The target is a peptidase C39 domain-containing protein from an unclassified Queuovirinae phage.

Its sequence, possibly a single domain, is: MTIKLQHQPDQITCVSACAAMLMDRPVEAVVDEFHDDFYNYFIELDSYLAKHGVKLERTLNRQFLEHGAVYVLLVPSLNSHAHFHQVLADTRGAEVKIYDPARKGTQRYVGPCQAVEPGETEIISWVIDYKVVKAPAIGVE

The starting binder is a nanobody: QLQLVESGGGLVQAGGSMRLSCAASRNTGRLAVGWHRQAPGKQRELVAKIYRGLTIQADSVKGRFTISRDNTKNTVYLQMNSLKVEDTAVYYCAANRFGYYPDYWGQGTQVTVSS

A model of the two together, with the target as the first chain:
């Protein structure tokens, strides 16, 4: 199963969009359920996703993307300088696939060694925020 | 509530170095923590920010300032080297949820760089 790309509806909802992609749920519904509680420190991403059958794990490996996994990555924002951004990396295929939920019509990251189109930037710097351990909607165990 | 207390400011000659500290009243491991500054007559601007080991710095301080975090002390540092008169400002520690505007601010510490 592949990840279906979704786009954050505004400048501050990339975490909700990553959650939506991992659950294969509409991003608007996830924003309504999650964003305010996350923003106000009532819930964390991993706790929210656990309620929906998605299991994330923090790992000691903060940089090396191993083959056969899905990761939640922290990257510098291309669209809001001096802000952080979250994307998904899927290493289960022949090449690393980046799912960047940046708003339509804005700059987004793409995987290493991919052909770069207008509005795209090859990812070269990241921190692994989480490894995805279970995500049934996208075919992870 | 989270409280942030800055220290380490003062007077320094141009070309000198200074380290600012931001002590948090509790663990900030799930927050972005950073430094902003406001010079007289200017708007407050981001200087540097750290979250989980990823750092961002303003172009004006790149290569001269380094932000770091000591989780055992709940403290974030700003190492300022090669200081310029233009770095004179009140420096504020700030913390926020990942990717958002700061929710918490310290009271500020004055840094004055003399020629």
């Amino acid at each position: 199963m592949t990840i279906k790309l979704q786009h954050q509806p505004d400048q501050i909802t990339c975490v909700s969009a990553c959650a939506a992609m991992l659950m294969d749920r509409p991003v608007e519904a996830v924003v309504d359920e999650f964003h305010d509680d996350f923003y106000n420190y009532f819930i964390e991403l991993d706790s929210y996703l656990a309620k929906h059958g998605v299991k994330l794990e923090r790992t000691l490996n903060r940089q090396f993307l191993e083959h056969g996994a899905v990761y939640v990555l922290l990257v510098p924002s291309l669209n809001s300088h001096a802000h952080f951004h979250q994307v998904l990396a899927d290493t289960r295929g022949a090449e690393v696939k980046i799912y960047d939920p940046a708003r339509k019509g804005t700059q987004r990251y793409v995987g290493p060694c991919q052909a770069v189109e207008p509005g795209e930037t090859e990812i070269i710097s990241w921190v692994i925020d989480y490894k995805v351990v279970k995500a049934p909607a996208i075919g992870v165990e | 509530q989270l409280q942030l207390v800055e220290s380490g400011g003062g007077l320094v000659q141009a070309g000198g170095s200074m380290r600012l500290s931001c002590a948090a009243s509790r663990n900030t491991g799930r927050l972005a923590v950073g430094w902003h500054r406001q010079a007289p007559g200017k708007q407050r601007e981001l200087v540097a920010k750290i979250y989980r080991g990823l750092t961002i710095q303003a172009d004006s301080v790149k290569g001269r300032f380094t932000i770091s975090r000591d989780n055992t002390k709940n403290t974030v540092y700003l190492q300022m080297n090669s200081l310029k008169v233009e770095d004179t400002a009140v420096y504020y520690c700030a913390a926020n949820r990942f990717g958002y505007y700061p929710d918490y601010w310290g009271q500020g510490t004055q840094v004055t760089v003399s020629s």

The target site includes helix residues C14, F38 and Y39, strand residues L74, F84 and V127, and loop residues Y41, E44 and H83. Numbering is sequential along each chain, rather than by an antibody scheme. All structures and binding changes here are computed, not measured.

Round 1 tries K49Q+R97F, in CDR2 and CDR3. The starting nanobody has no reliable placement on the target, so its contacts are unknown. Following these substitutions, predicted binding is essentially unaltered. The placement remains uncertain, and the starting design stays as the parent sequence, the best so far.

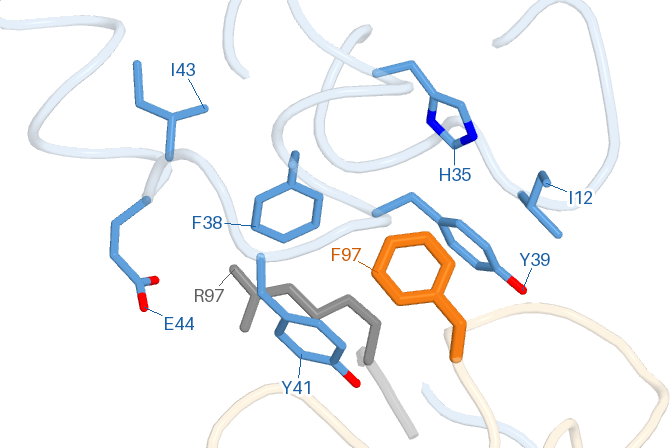
R97F near target F38, Y41 and E44, with the old side chain gray, the new one orange and target residues blue. Each close-up shows one of several predicted models, with close polar atoms joined by dashes; the text counts only contacts that most of the models share.

Round 2 makes G99D in CDR3, where the glycine's contacts are likewise unknown. In silico, G99D should raise affinity greatly, and it is kept. The binder now has a defined position, with D99 against target C14 and hydrogen-bonded to target Y39. These contacts, or the loss of glycine's flexibility, may settle the loop.

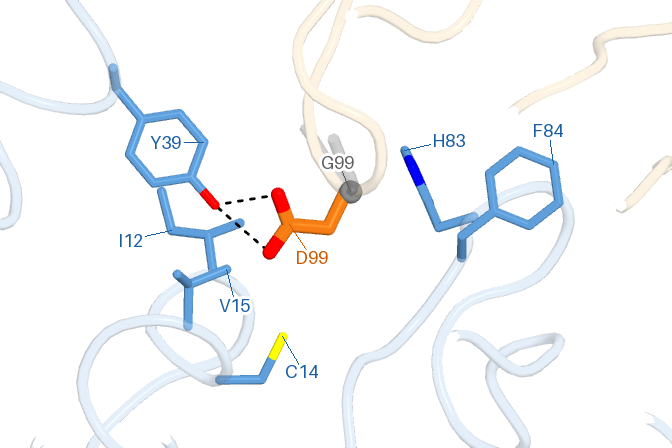
G99D with target C14, Y39 and H83.

Round 3 tests Y100G+Y101D in CDR3. Binder Y100 rests on target I12 and Y39, and binder Y101 on target H83. With this pair in place, the binder is predicted to bind far more tightly, and both enter the parent sequence. G100 only grazes target H83 and D101 has no lasting partner, but binder F98 gains contact with target C14. Shedding bulky rings may let the loop seat better, though neither substitution can take the credit alone.

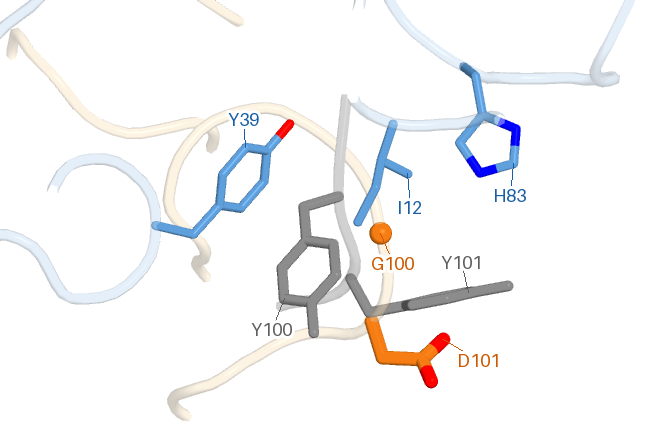
Y100G+Y101D with target I12, Y39 and H83.

Round 4 makes L54M in CDR2, where leucine lies against target L74, V75, P76, F84 and V127. What L54M produces is much the same predicted binding, so leucine stays. Methionine keeps those contacts and adds target W126, suggesting that this hydrophobic patch accepts either side chain.

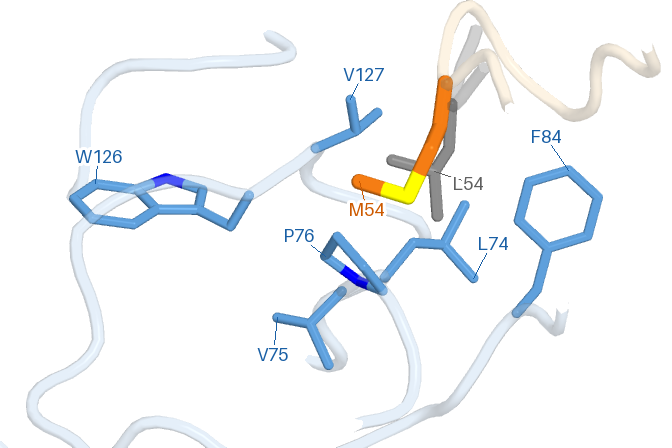
L54M with target L74, F84, W126 and V127.

Round 5 tries K49W+I50M in CDR2. Binder K49 hydrogen-bonds to the target's A82 backbone and leans on its F84, which binder I50 only brushes. Following the pair, predicted binding is sharply reduced, and it is dropped. W49 still meets target F84 but loses the hydrogen bond, while M50 stays peripheral. Tryptophan may be too bulky here, or methionine may disturb the loop.

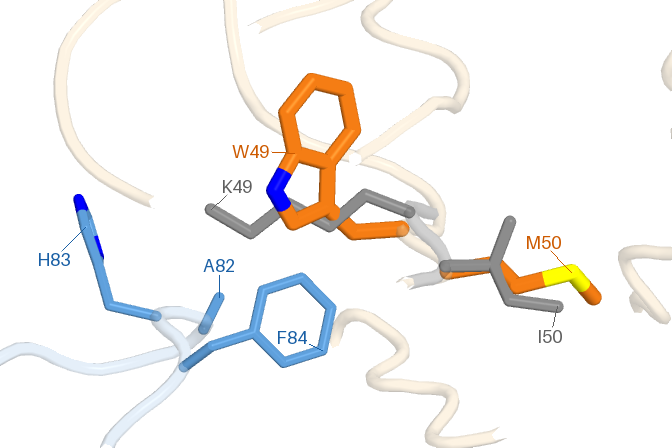
K49W+I50M with target A82, H83 and F84.

Round 6 tests G53I+R97V. In CDR2, G53 scarcely reaches target V127. In CDR3, R97 lies along target F38, Y39 and Y41, hydrogen-bonds to that stretch and forms a salt bridge with target E44. In silico, the pair should lower affinity greatly, and it is discarded. No reliable placement remains. Losing arginine's reach and charge is a plausible cause, but I53 may contribute.

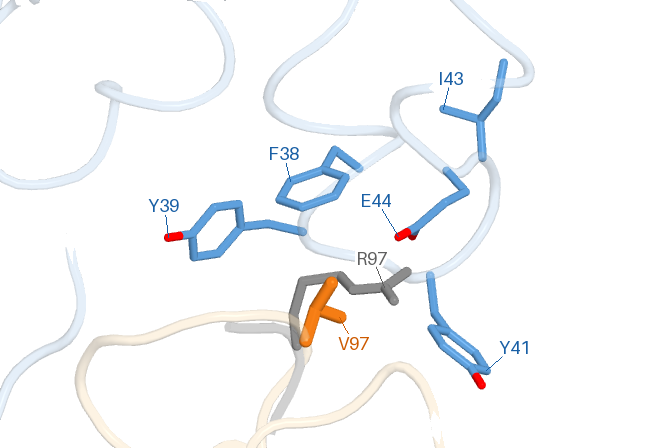
R97V with target F38, Y39, Y41 and E44.

Round 7 makes G100R, replacing the CDR3 glycine that grazes target H83. With arginine there, the binder is expected to bind far more loosely, so glycine stays. R100 rests on target Y39 and hydrogen-bonds to its backbone, but binder R97 loses its packing on that tyrosine and binder F98 leaves target C14. A large residue here seems to gain contacts at its neighbors' expense.

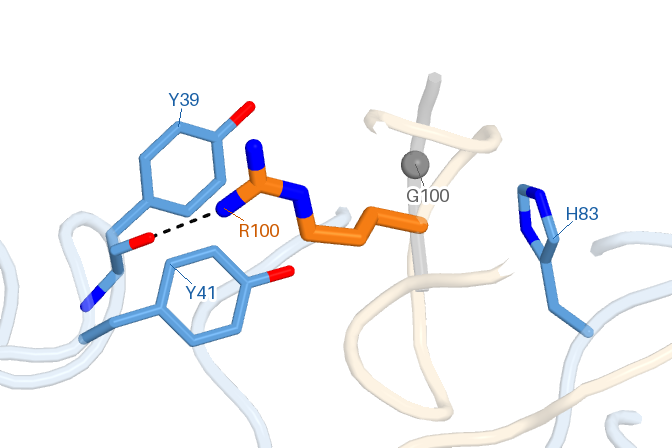
G100R with target Y39, Y41 and H83.

Round 8 tries R30H+D103E. In CDR1, R30 forms salt bridges with target E44 and D46, close to the like-charged target R58. In CDR3, D103 touches and hydrogen-bonds to target Y41. What the pair produces is little change in predicted binding, and the parent sequence stands. H30 meets target Y41 and E103 keeps the hydrogen bond. Relief of repulsion may offset the lost salt bridges.

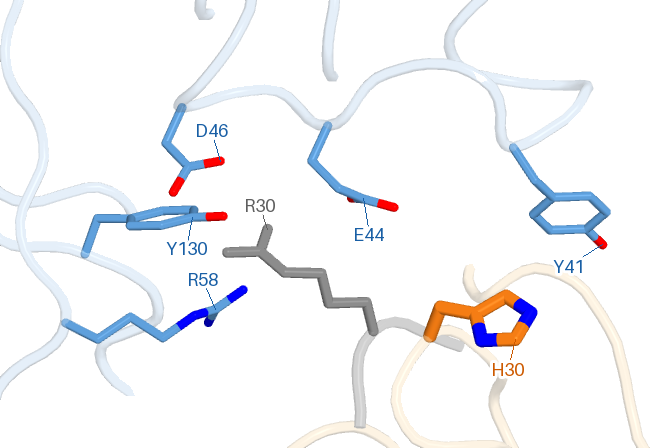
R30H with target Y41, E44, D46 and R58.

Round 9 makes R97M, at the arginine spanning the target's aromatic stretch and E44. Following R97M, predicted binding is reduced, and arginine is retained. Methionine still lies along the rings, but loses the salt bridge and the hydrogen bond to the target's F38 backbone. Arginine's charged tip apparently adds something that packing alone cannot.

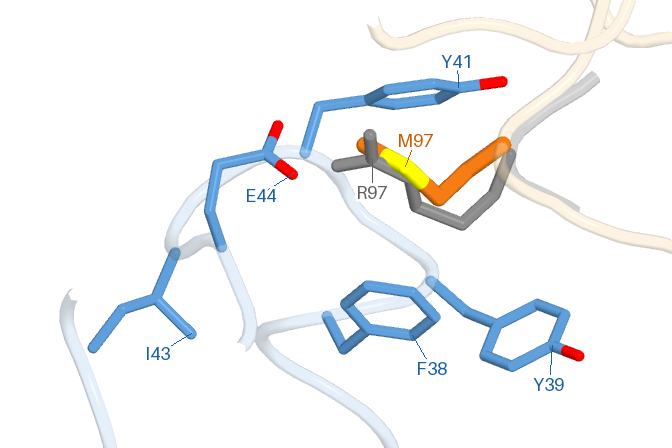
R97M with target F38, Y39, Y41 and E44.

Round 10 tests A32M in CDR1, where alanine sits against target F84. In silico, A32M should lower affinity greatly, and it is rejected. Methionine touches the same ring, while binder G29 and Y51 gain hydrogen bonds. These contacts do not explain the loss, though a longer side chain may strain a close fit.

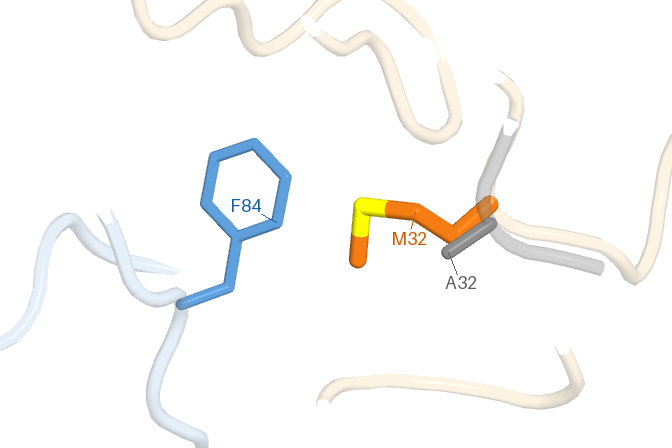
A32M with target F84.

Round 11 makes L31Y in CDR1, where leucine rests on target Y41. With tyrosine there, the binder is predicted to bind more tightly, and L31Y joins the parent sequence. Y31 keeps that partner, while binder R30 and R97 gain hydrogen bonds to the target backbone at Y41 and I43, respectively. Contact between aromatic rings may position both binder loops better.

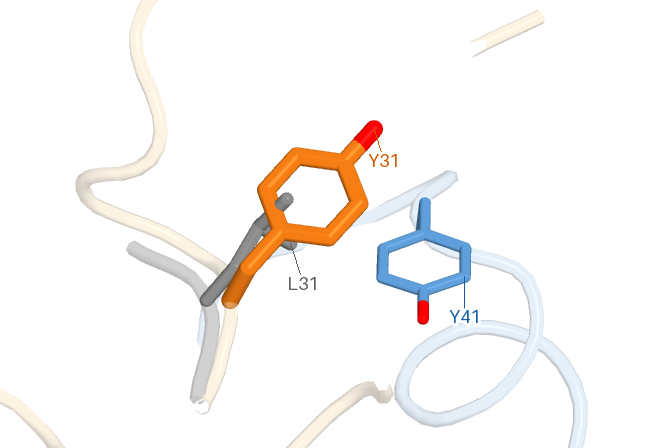
L31Y with target Y41.

Round 12 tries G53I alone, at the CDR2 glycine just within reach of target V127. What G53I produces is weaker predicted binding, so glycine stays. Isoleucine now presses on that valine, but binder R52 loses its packing on target R58 and its backbone hydrogen bond to target R62. A branched side chain probably reshapes the loop.

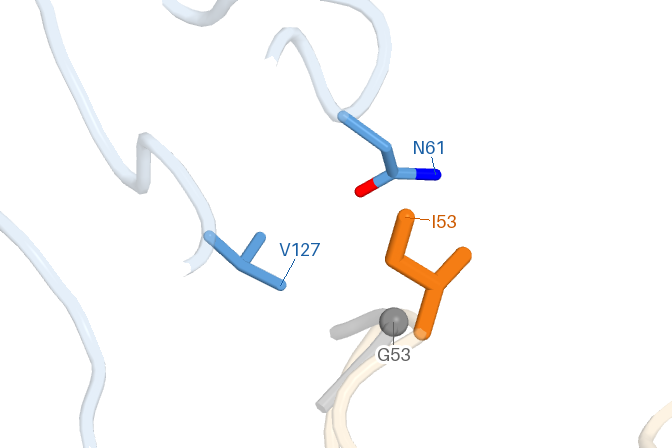
G53I with target N61 and V127.

Round 13 makes N96S in CDR3, where asparagine only brushes target Y41. Following N96S, predicted binding is about the same, and the parent sequence is unchanged. Serine's contact is equally faint, suggesting that this side chain contributes little to the interface.

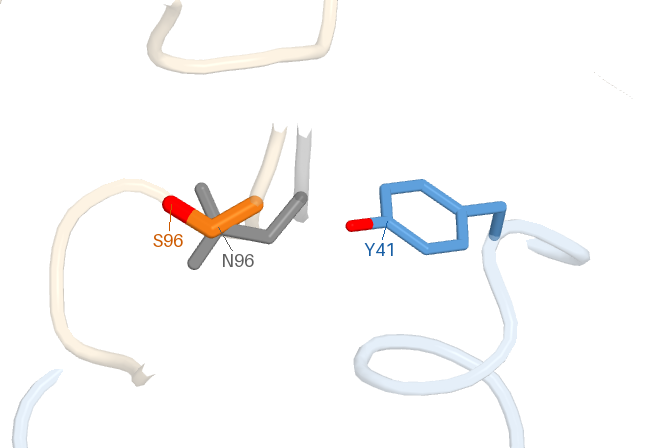
N96S with target Y41.

Round 14 tests R97E+Y104F in CDR3. Both old residues touch target Y41, and the arginine also pairs with target E44. In silico, these substitutions should lower affinity greatly, and neither is kept. Both new residues preserve the aromatic contacts, but E97 loses the salt bridge and the hydrogen bonds to the target backbone at F38 and I43. Charge reversal is the likelier cause, although Y104F is not tested alone.

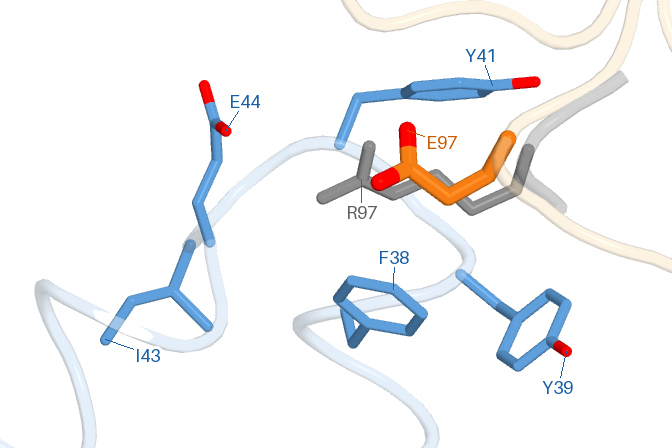
R97E with target F38, Y41, I43 and E44.

Round 15 makes R30Q in CDR1. The arginine now forms a salt bridge with target E44 and a hydrogen bond to the target's Y41 backbone. With glutamine there, the binder is expected to bind much as before, and arginine stays. Q30 touches and hydrogen-bonds to target E44, so a neutral polar partner appears sufficient.

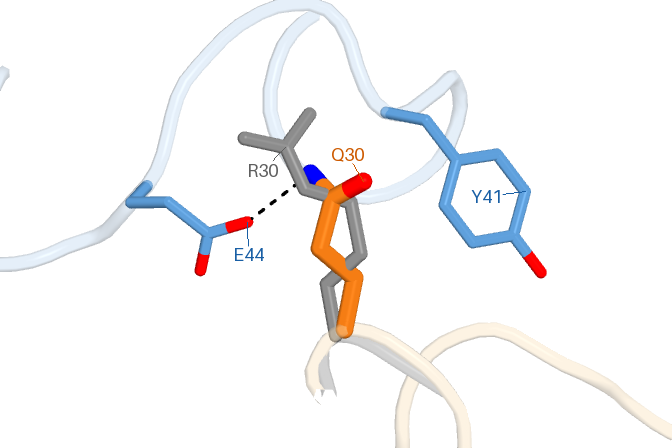
R30Q with target Y41 and E44.

Round 16 tries K49M, at the CDR2 lysine that contacts the target's F84 and A82 backbone. What K49M produces is essentially unaltered predicted binding, and it is not adopted. Methionine loses the hydrogen bond and lies against target H83 and F84, implying that lysine's amino group is dispensable.

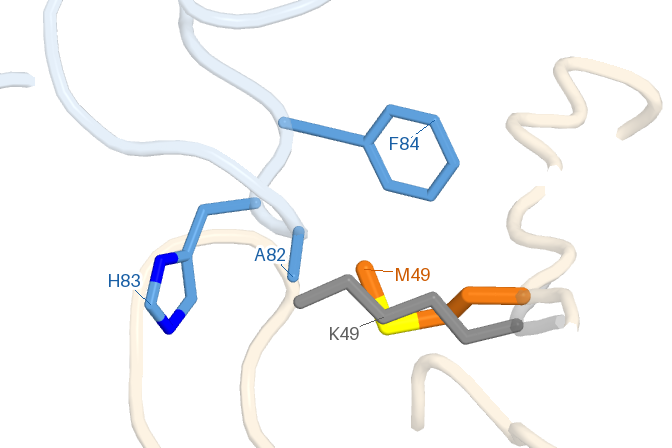
K49M with target A82, H83 and F84.

Round 17 makes K49T, replacing the same lysine beside target A82 and F84. Following K49T, predicted binding is little changed, and lysine remains. Threonine keeps contact with target F84 without the hydrogen bond. The predicted loss with K49W+I50M therefore more likely reflects tryptophan's bulk or I50M than that missing bond.

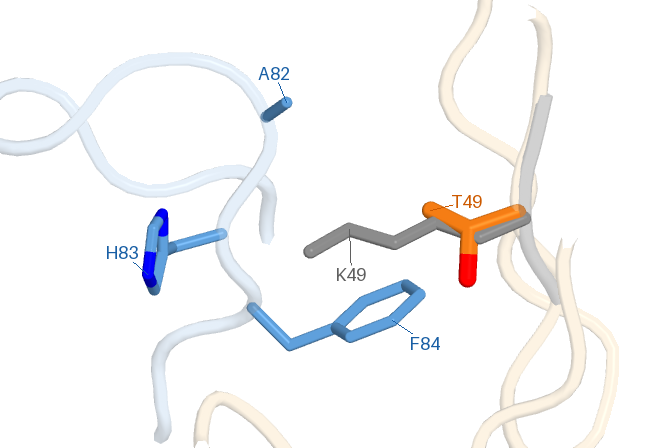
K49T with target A82, H83 and F84.

The best design carries L31Y+G99D+Y100G+Y101D. It has a confidently modelled interface and is predicted to bind far better than the start.

Its sequence is: QLQLVESGGGLVQAGGSMRLSCAASRNTGRYAVGWHRQAPGKQRELVAKIYRGLTIQADSVKGRFTISRDNTKNTVYLQMNSLKVEDTAVYYCAANRFDGDPDYWGQGTQVTVSS

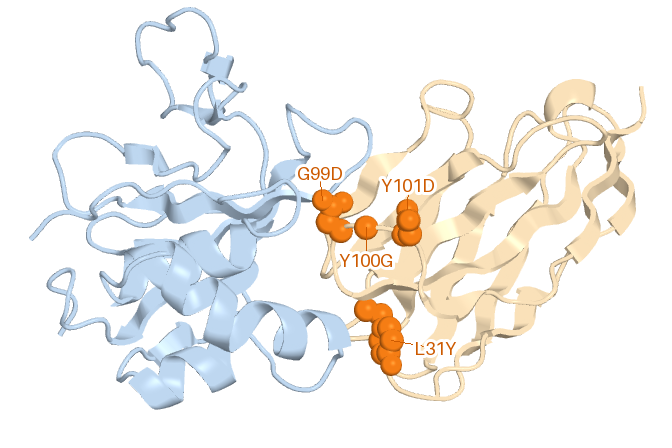
The final complex, with the target pale blue, the binder pale orange and side chains that differ from the start as orange spheres.

The predictions favor a binder that covers two neighboring target surfaces. At the target's F38, Y39, Y41 and E44, they favor arginine at binder position 97, which combines long packing contacts, hydrogen bonds and a complementary charge, supported by tyrosine at 31. Around target L74 and F84, the modelled interface rests on the aromatic and aliphatic binder residues Y51, L54, I56 and F98, with methionine an acceptable alternative at 54.

Elsewhere in the binder, the predictions favor aspartate at 99 and small residues at 32, 53 and 100, while positions 30, 49 and 96 allow some variety. They argue against removing or reversing the charge at 97, against K49W+I50M, and against adding bulk at the small positions, even when the larger side chain makes new contacts of its own.